Student: The target is a bacterial DNA-binding transcriptional regulator of the MarR family: MDFLMRYINRTTRLSELYRNEKMKKYDLGGMHHTYIINICQNPGVSQDDLSQLIYVNKSNVTRQLAVLEKKGYITRKKCAADGRKLLVYPTEKAEEVYPKVVGILKDWNEIILEGLSEEEQKEMGRLLSHAMDKARAEVQDF

The starting design is a 63-residue minibinder: SREREILRQEVIALGVAAAHYGELLREAARRGDPDKARRIVAVYRRSLAFIRRVYRRKLEEAR

How does it sit on the target?

Tutor: All structures and outcomes here are computed from modelled interfaces, not measured. On the binder's first helix, Ile12 meets target Cys79 and Ala81 in a loop, while Val16, His20 and Tyr21 gather around Tyr89 on a target strand. On the second helix, Val43, Arg46 and Ser47 surround target Pro43, with Phe50 and Arg53 along the same loop. Binder Lys36 and Arg39 form salt bridges with target Glu92.

Student: What does Ser47Glu do?

Tutor: It is predicted to destabilize the complex greatly. Serine rests against target Pro43 and hydrogen-bonds to its backbone. Glutamate is larger and cannot donate that bond, which may be why the mutant has no reliable placement.

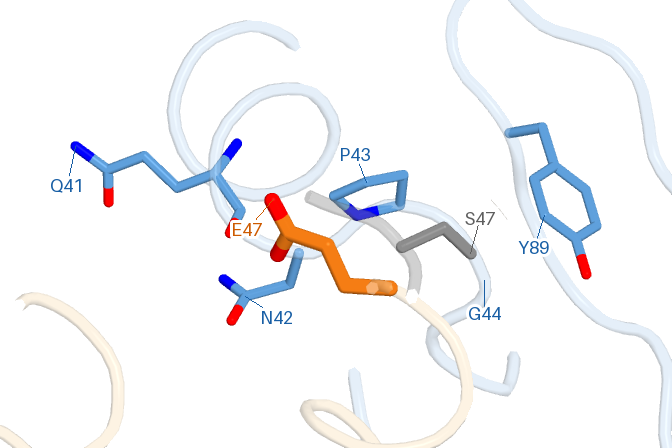
Ser47Glu near target Pro43 and Gly44, with the old side chain gray, the new one orange and target residues blue. Only one of the repeated predictions is pictured each time, with dashes for its possible hydrogen bonds; the description keeps to bonds found in a majority of the models.

Student: And Val43Ala?

Tutor: Predicted affinity falls. Valine lies against target Pro43 and Glu95, and with alanine the docking becomes uncertain. A lone methyl probably fills too little space.

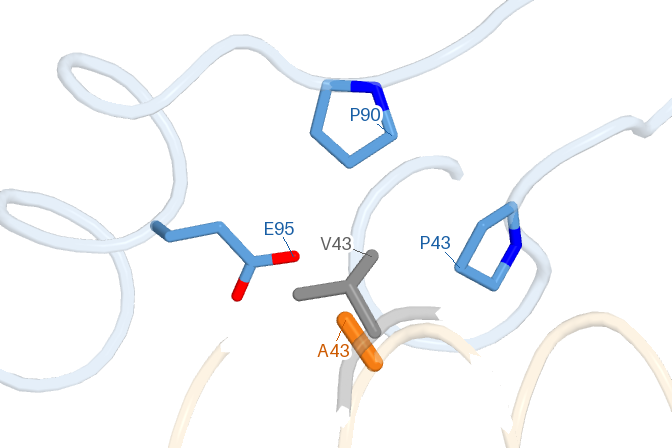
Val43Ala beside target Pro43, Pro90 and Glu95.

Student: What about Ala13Asn?

Tutor: It is predicted to be advantageous, and this mutant becomes the current lead. Alanine has no steady contact, whereas asparagine grazes target Gly44, Leu87 and Tyr89. The backbone of binder Ala17 also gains a hydrogen bond to Tyr89, so the first helix may sit better.

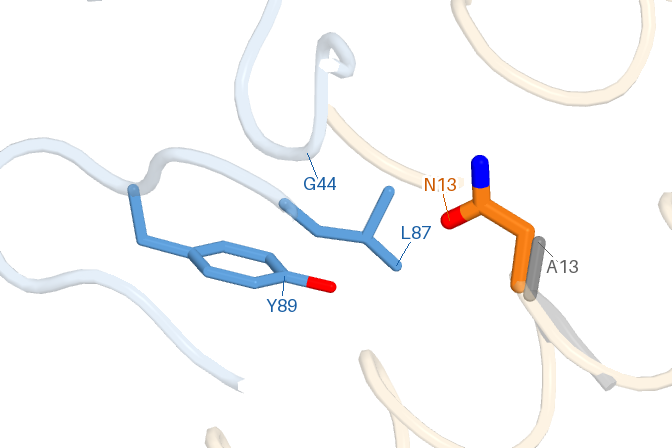
Ala13Asn with target Gly44, Leu87 and Tyr89.

Student: How does Val16Ser fare on that lead?

Tutor: It is less likely to bind, by the model. Valine nestles against target Lys77, Leu87 and Tyr89; serine only brushes Ala80, Leu87 and Tyr89, suggesting lost nonpolar packing. Binder His20 gains a hydrogen bond to Lys77, but the Ala17 bond goes, as does a salt bridge from binder Lys58 to target Asp49.

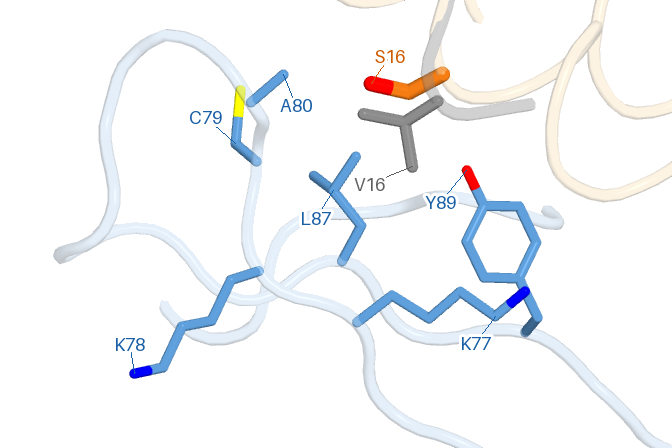
Val16Ser among target Lys77, Ala80, Leu87 and Tyr89.

Student: And Val16Tyr?

Tutor: Predicted affinity falls sharply, and no dependable arrangement emerges. The space valine fills among target Lys77, Leu87 and Tyr89 may be too tight for a ring.

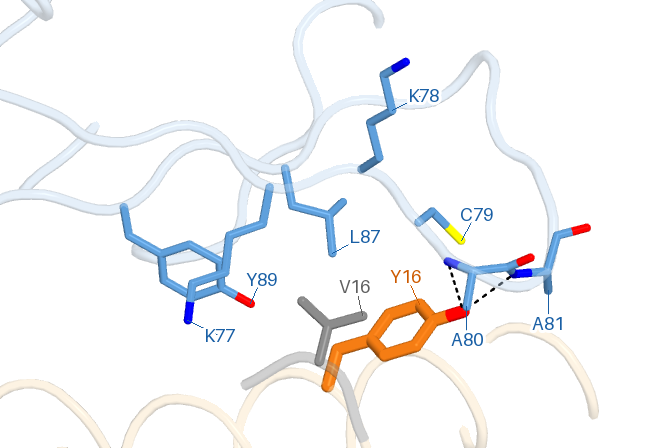
Val16Tyr among target Lys77, Leu87 and Tyr89.

Student: What happens with Arg46Ser?

Tutor: It is predicted to be very damaging. Arginine hydrogen-bonds to the backbone of target Cys40, leans on Gln41 and Pro43, and pairs with Glu95. Serine presumably lacks the reach and charge for this, and the binder's position becomes uncertain.

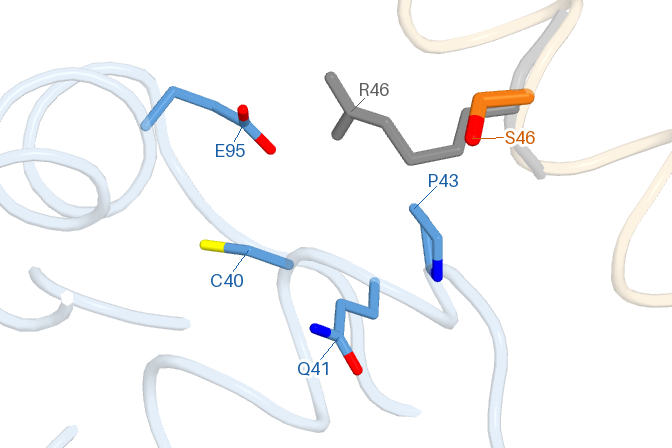
Arg46Ser, overlaid on the earlier design's pose, near target Cys40, Pro43 and Glu95.

Student: Suppose Arg46Phe comes with Ser47Thr?

Tutor: The pair is predicted to be very harmful, with no trustworthy docking. Phenylalanine cannot replace arginine's polar bonds, and threonine's extra methyl might crowd target Pro43, but their effects cannot be separated.

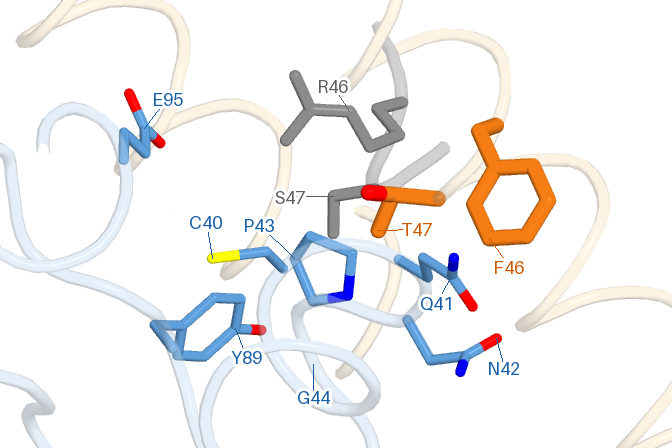
Arg46Phe and Ser47Thr around target Cys40, Pro43 and Glu95.

Student: What about Val16Ser with Arg57Glu?

Tutor: Predicted affinity falls steeply, further than with Val16Ser alone. Serine again makes only glancing contacts, the Ala17 bond disappears, and binder Ile12 leaves target Cys79. Arg57Glu seems to add a cost that its contacts don't explain, since neither residue there steadily touches the target.

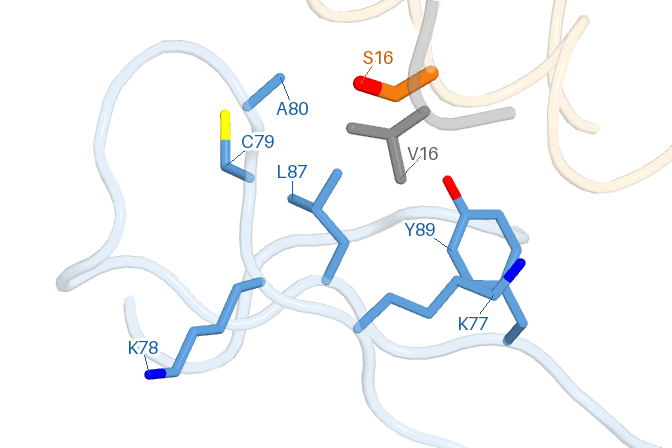
Val16Ser near target Cys79, Ala80, Leu87 and Tyr89.

Student: And Tyr21Asn with Phe50Ser?

Tutor: This mutant is far less likely to bind, by the model, and cannot be placed with confidence. Tyr21 normally covers target Tyr89, and Phe50 covers target Asn42 and Val45. Removing both rings probably strips packing from both helices, though each one's share is unknown.

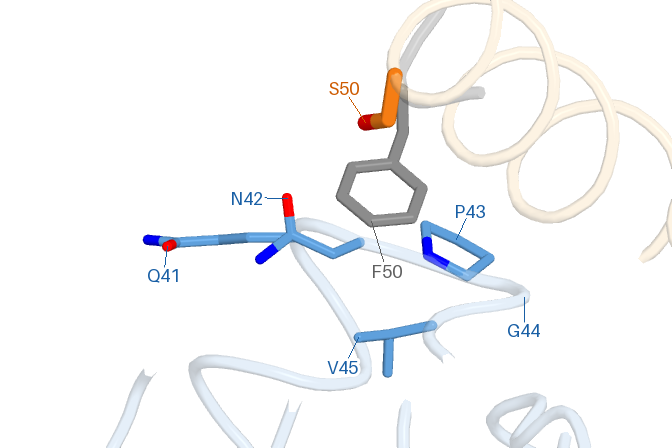
Phe50Ser, overlaid on the earlier design's pose, beside target Asn42, Gly44 and Val45.

Student: How about Ile12Trp with Val16Leu?

Tutor: Together they are predicted to destabilize the complex severely. Tryptophan meets target Ala80 and Ala81 instead of Cys79 and Ala81. Leucine touches Cys79, giving up valine's hold on target Lys77, Leu87 and Tyr89. Binder Phe50 gains target Gly44, but the Ala17 bond is lost and binder Lys58 nears the like-charged target Lys85. The combined bulk may shift the first helix.

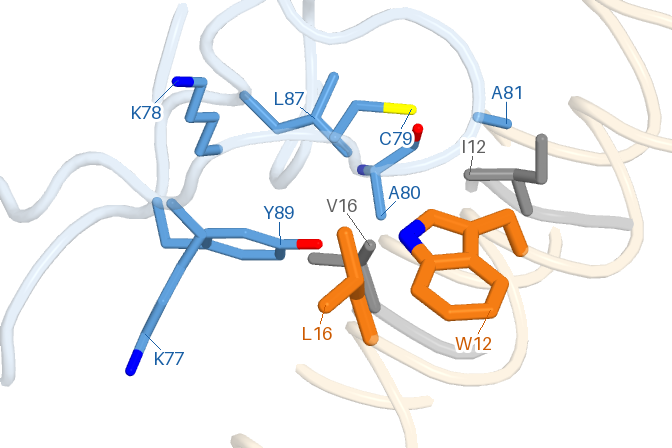
Ile12Trp and Val16Leu with target Cys79, Ala80, Ala81 and Tyr89.

Student: What does Ile12Glu do?

Tutor: Predicted affinity rises, so it joins Ala13Asn in the current lead. Its contacts move from target Cys79 and Ala81 to Ala80 and Ala81. Binder Phe50 gains packing against target Gly44, and binder Tyr55 hydrogen-bonds to target Lys85. A flexible polar side chain may suit this loop's backbone.

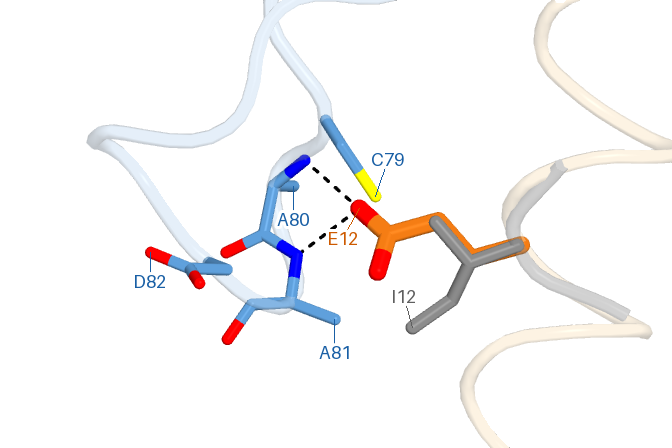
Ile12Glu beside target Cys79, Ala80 and Ala81.

Student: And Val16Ser with Val43Thr?

Tutor: They are predicted to be highly damaging. Ser16 trades valine's packing for a hydrogen bond to target Tyr89. Thr43 keeps touching target Pro43 and hydrogen-bonds to Glu95. The new bonds apparently cannot repay the lost nonpolar contact.

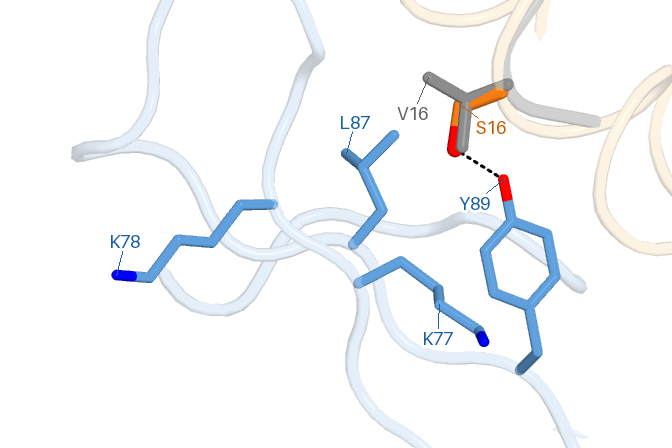
Val16Ser with target Lys77, Leu87 and Tyr89.

Student: What about Arg52Tyr with Val54Asn?

Tutor: The pair is predicted to stabilize the complex, and both enter the current lead. Val54 only skims target Asp49, whereas asparagine's amide hydrogen-bonds to it, although the Tyr55 bond is lost. Position 52 has no steady contact before or after. The new bond is a plausible cause, but neither substitution appears alone.

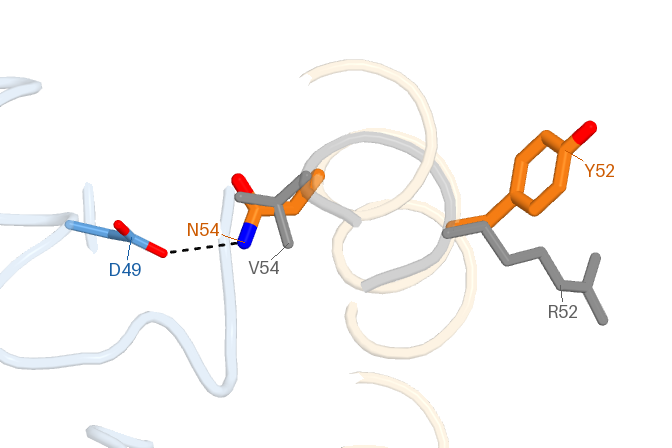
Arg52Tyr and Val54Asn with target Asp49.

Student: How do Arg46Glu and Arg53Met fare together?

Tutor: Predicted affinity falls a long way. Glu46 still touches target Pro43 but loses the bonds to Cys40 and Glu95, and may repel the latter. Met53 gives up arginine's hydrogen bond to target Asn42. Either change could contribute.

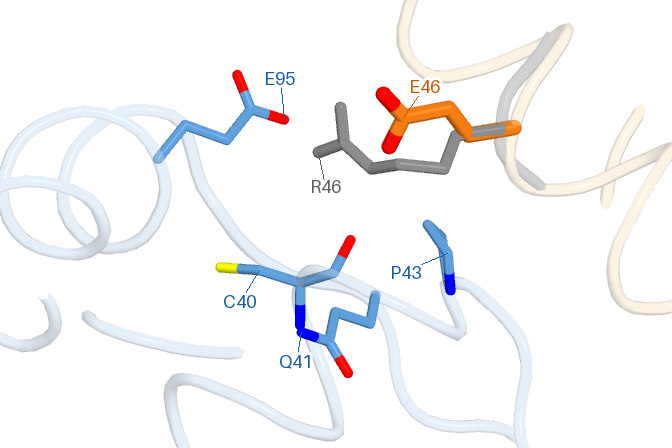
Arg46Glu near target Cys40, Pro43 and Glu95.

Student: And Arg39Ile?

Tutor: It is predicted to be very harmful. The salt bridge to target Glu92 vanishes, and isoleucine finds no lasting contact, suggesting that this charge pair matters.

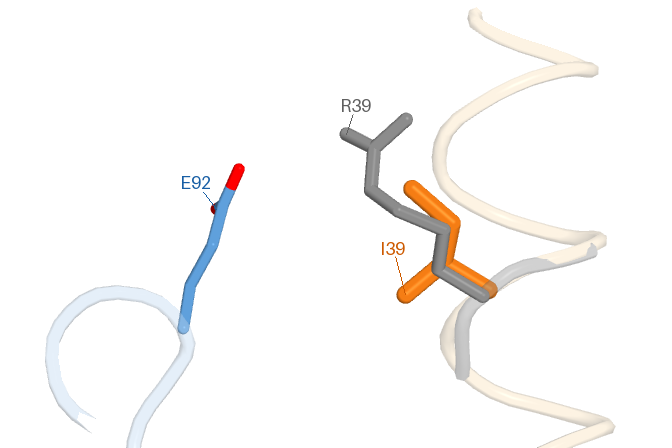
Arg39Ile with target Glu92.

Student: What does Arg46Tyr do?

Tutor: Binding becomes much less likely, by the model, and the mutant has no clear placement. Tyrosine is large but uncharged, so size seems unable to replace arginine's bonds to target Cys40 and Glu95.

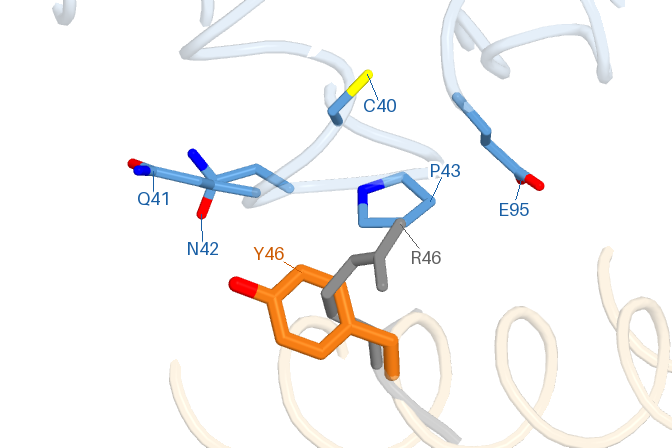
Arg46Tyr beside target Cys40, Pro43 and Glu95.

Student: And Lys36Arg?

Tutor: It is predicted to be tolerated, with essentially no change, and the current lead keeps lysine. Both residues form a salt bridge with target Glu92, so either positive group appears to serve.

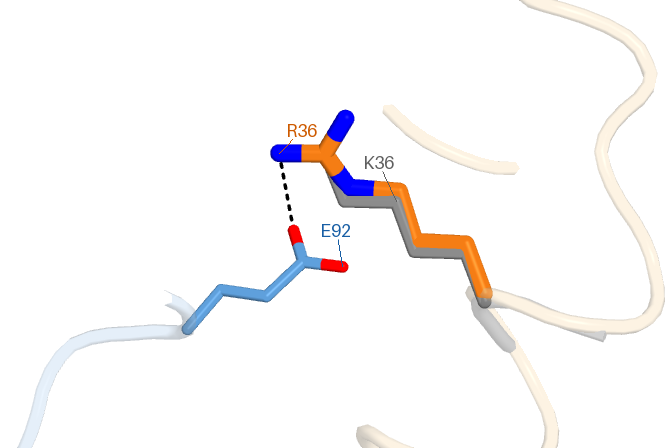
Lys36Arg with target Glu92.

Student: Which design comes out best overall?

Tutor: The one carrying Ile12Glu, Ala13Asn, Arg52Tyr and Val54Asn: SREREILRQEVENLGVAAAHYGELLREAARRGDPDKARRIVAVYRRSLAFIYRNYRRKLEEAR

Its predicted affinity is far above the starting design's, and its interface is modelled with confidence. Here Glu12 hydrogen-bonds to the backbone of target Ala80 and Ala81, while binder Asn54 and Lys58 both engage target Asp49.

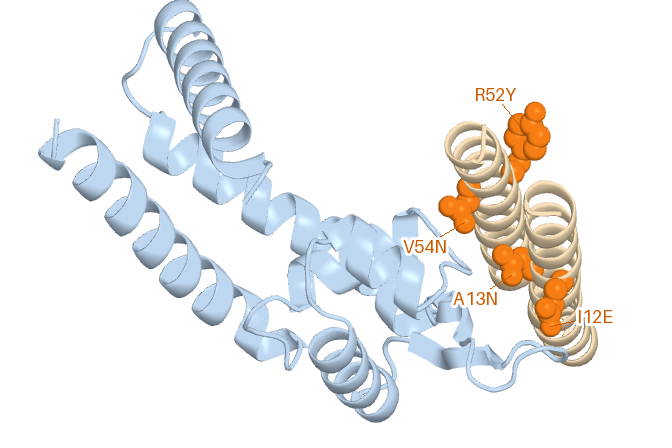
The final complex, with the target pale blue, the binder pale orange, and Ile12Glu, Ala13Asn, Arg52Tyr and Val54Asn as orange spheres.

Student: So what does this target want from a binder?

Tutor: The predictions favor compact nonpolar packing, with binder Val16 against target Lys77, Leu87 and Tyr89, and binder Val43 against target Pro43. They favor a small hydrogen-bond donor at binder position 47, and arginines at 39 and 46 facing target Glu92 and Glu95. Around these, they favor glutamate at 12 and asparagine at 13. Aromatic rings at 21 and 50, and asparagine at 54, have support only from paired substitutions. The predictions argue against shrinking the two valines or making them polar, adding bulk at 16, placing glutamate at 47, or removing the positive charge at 39 or 46.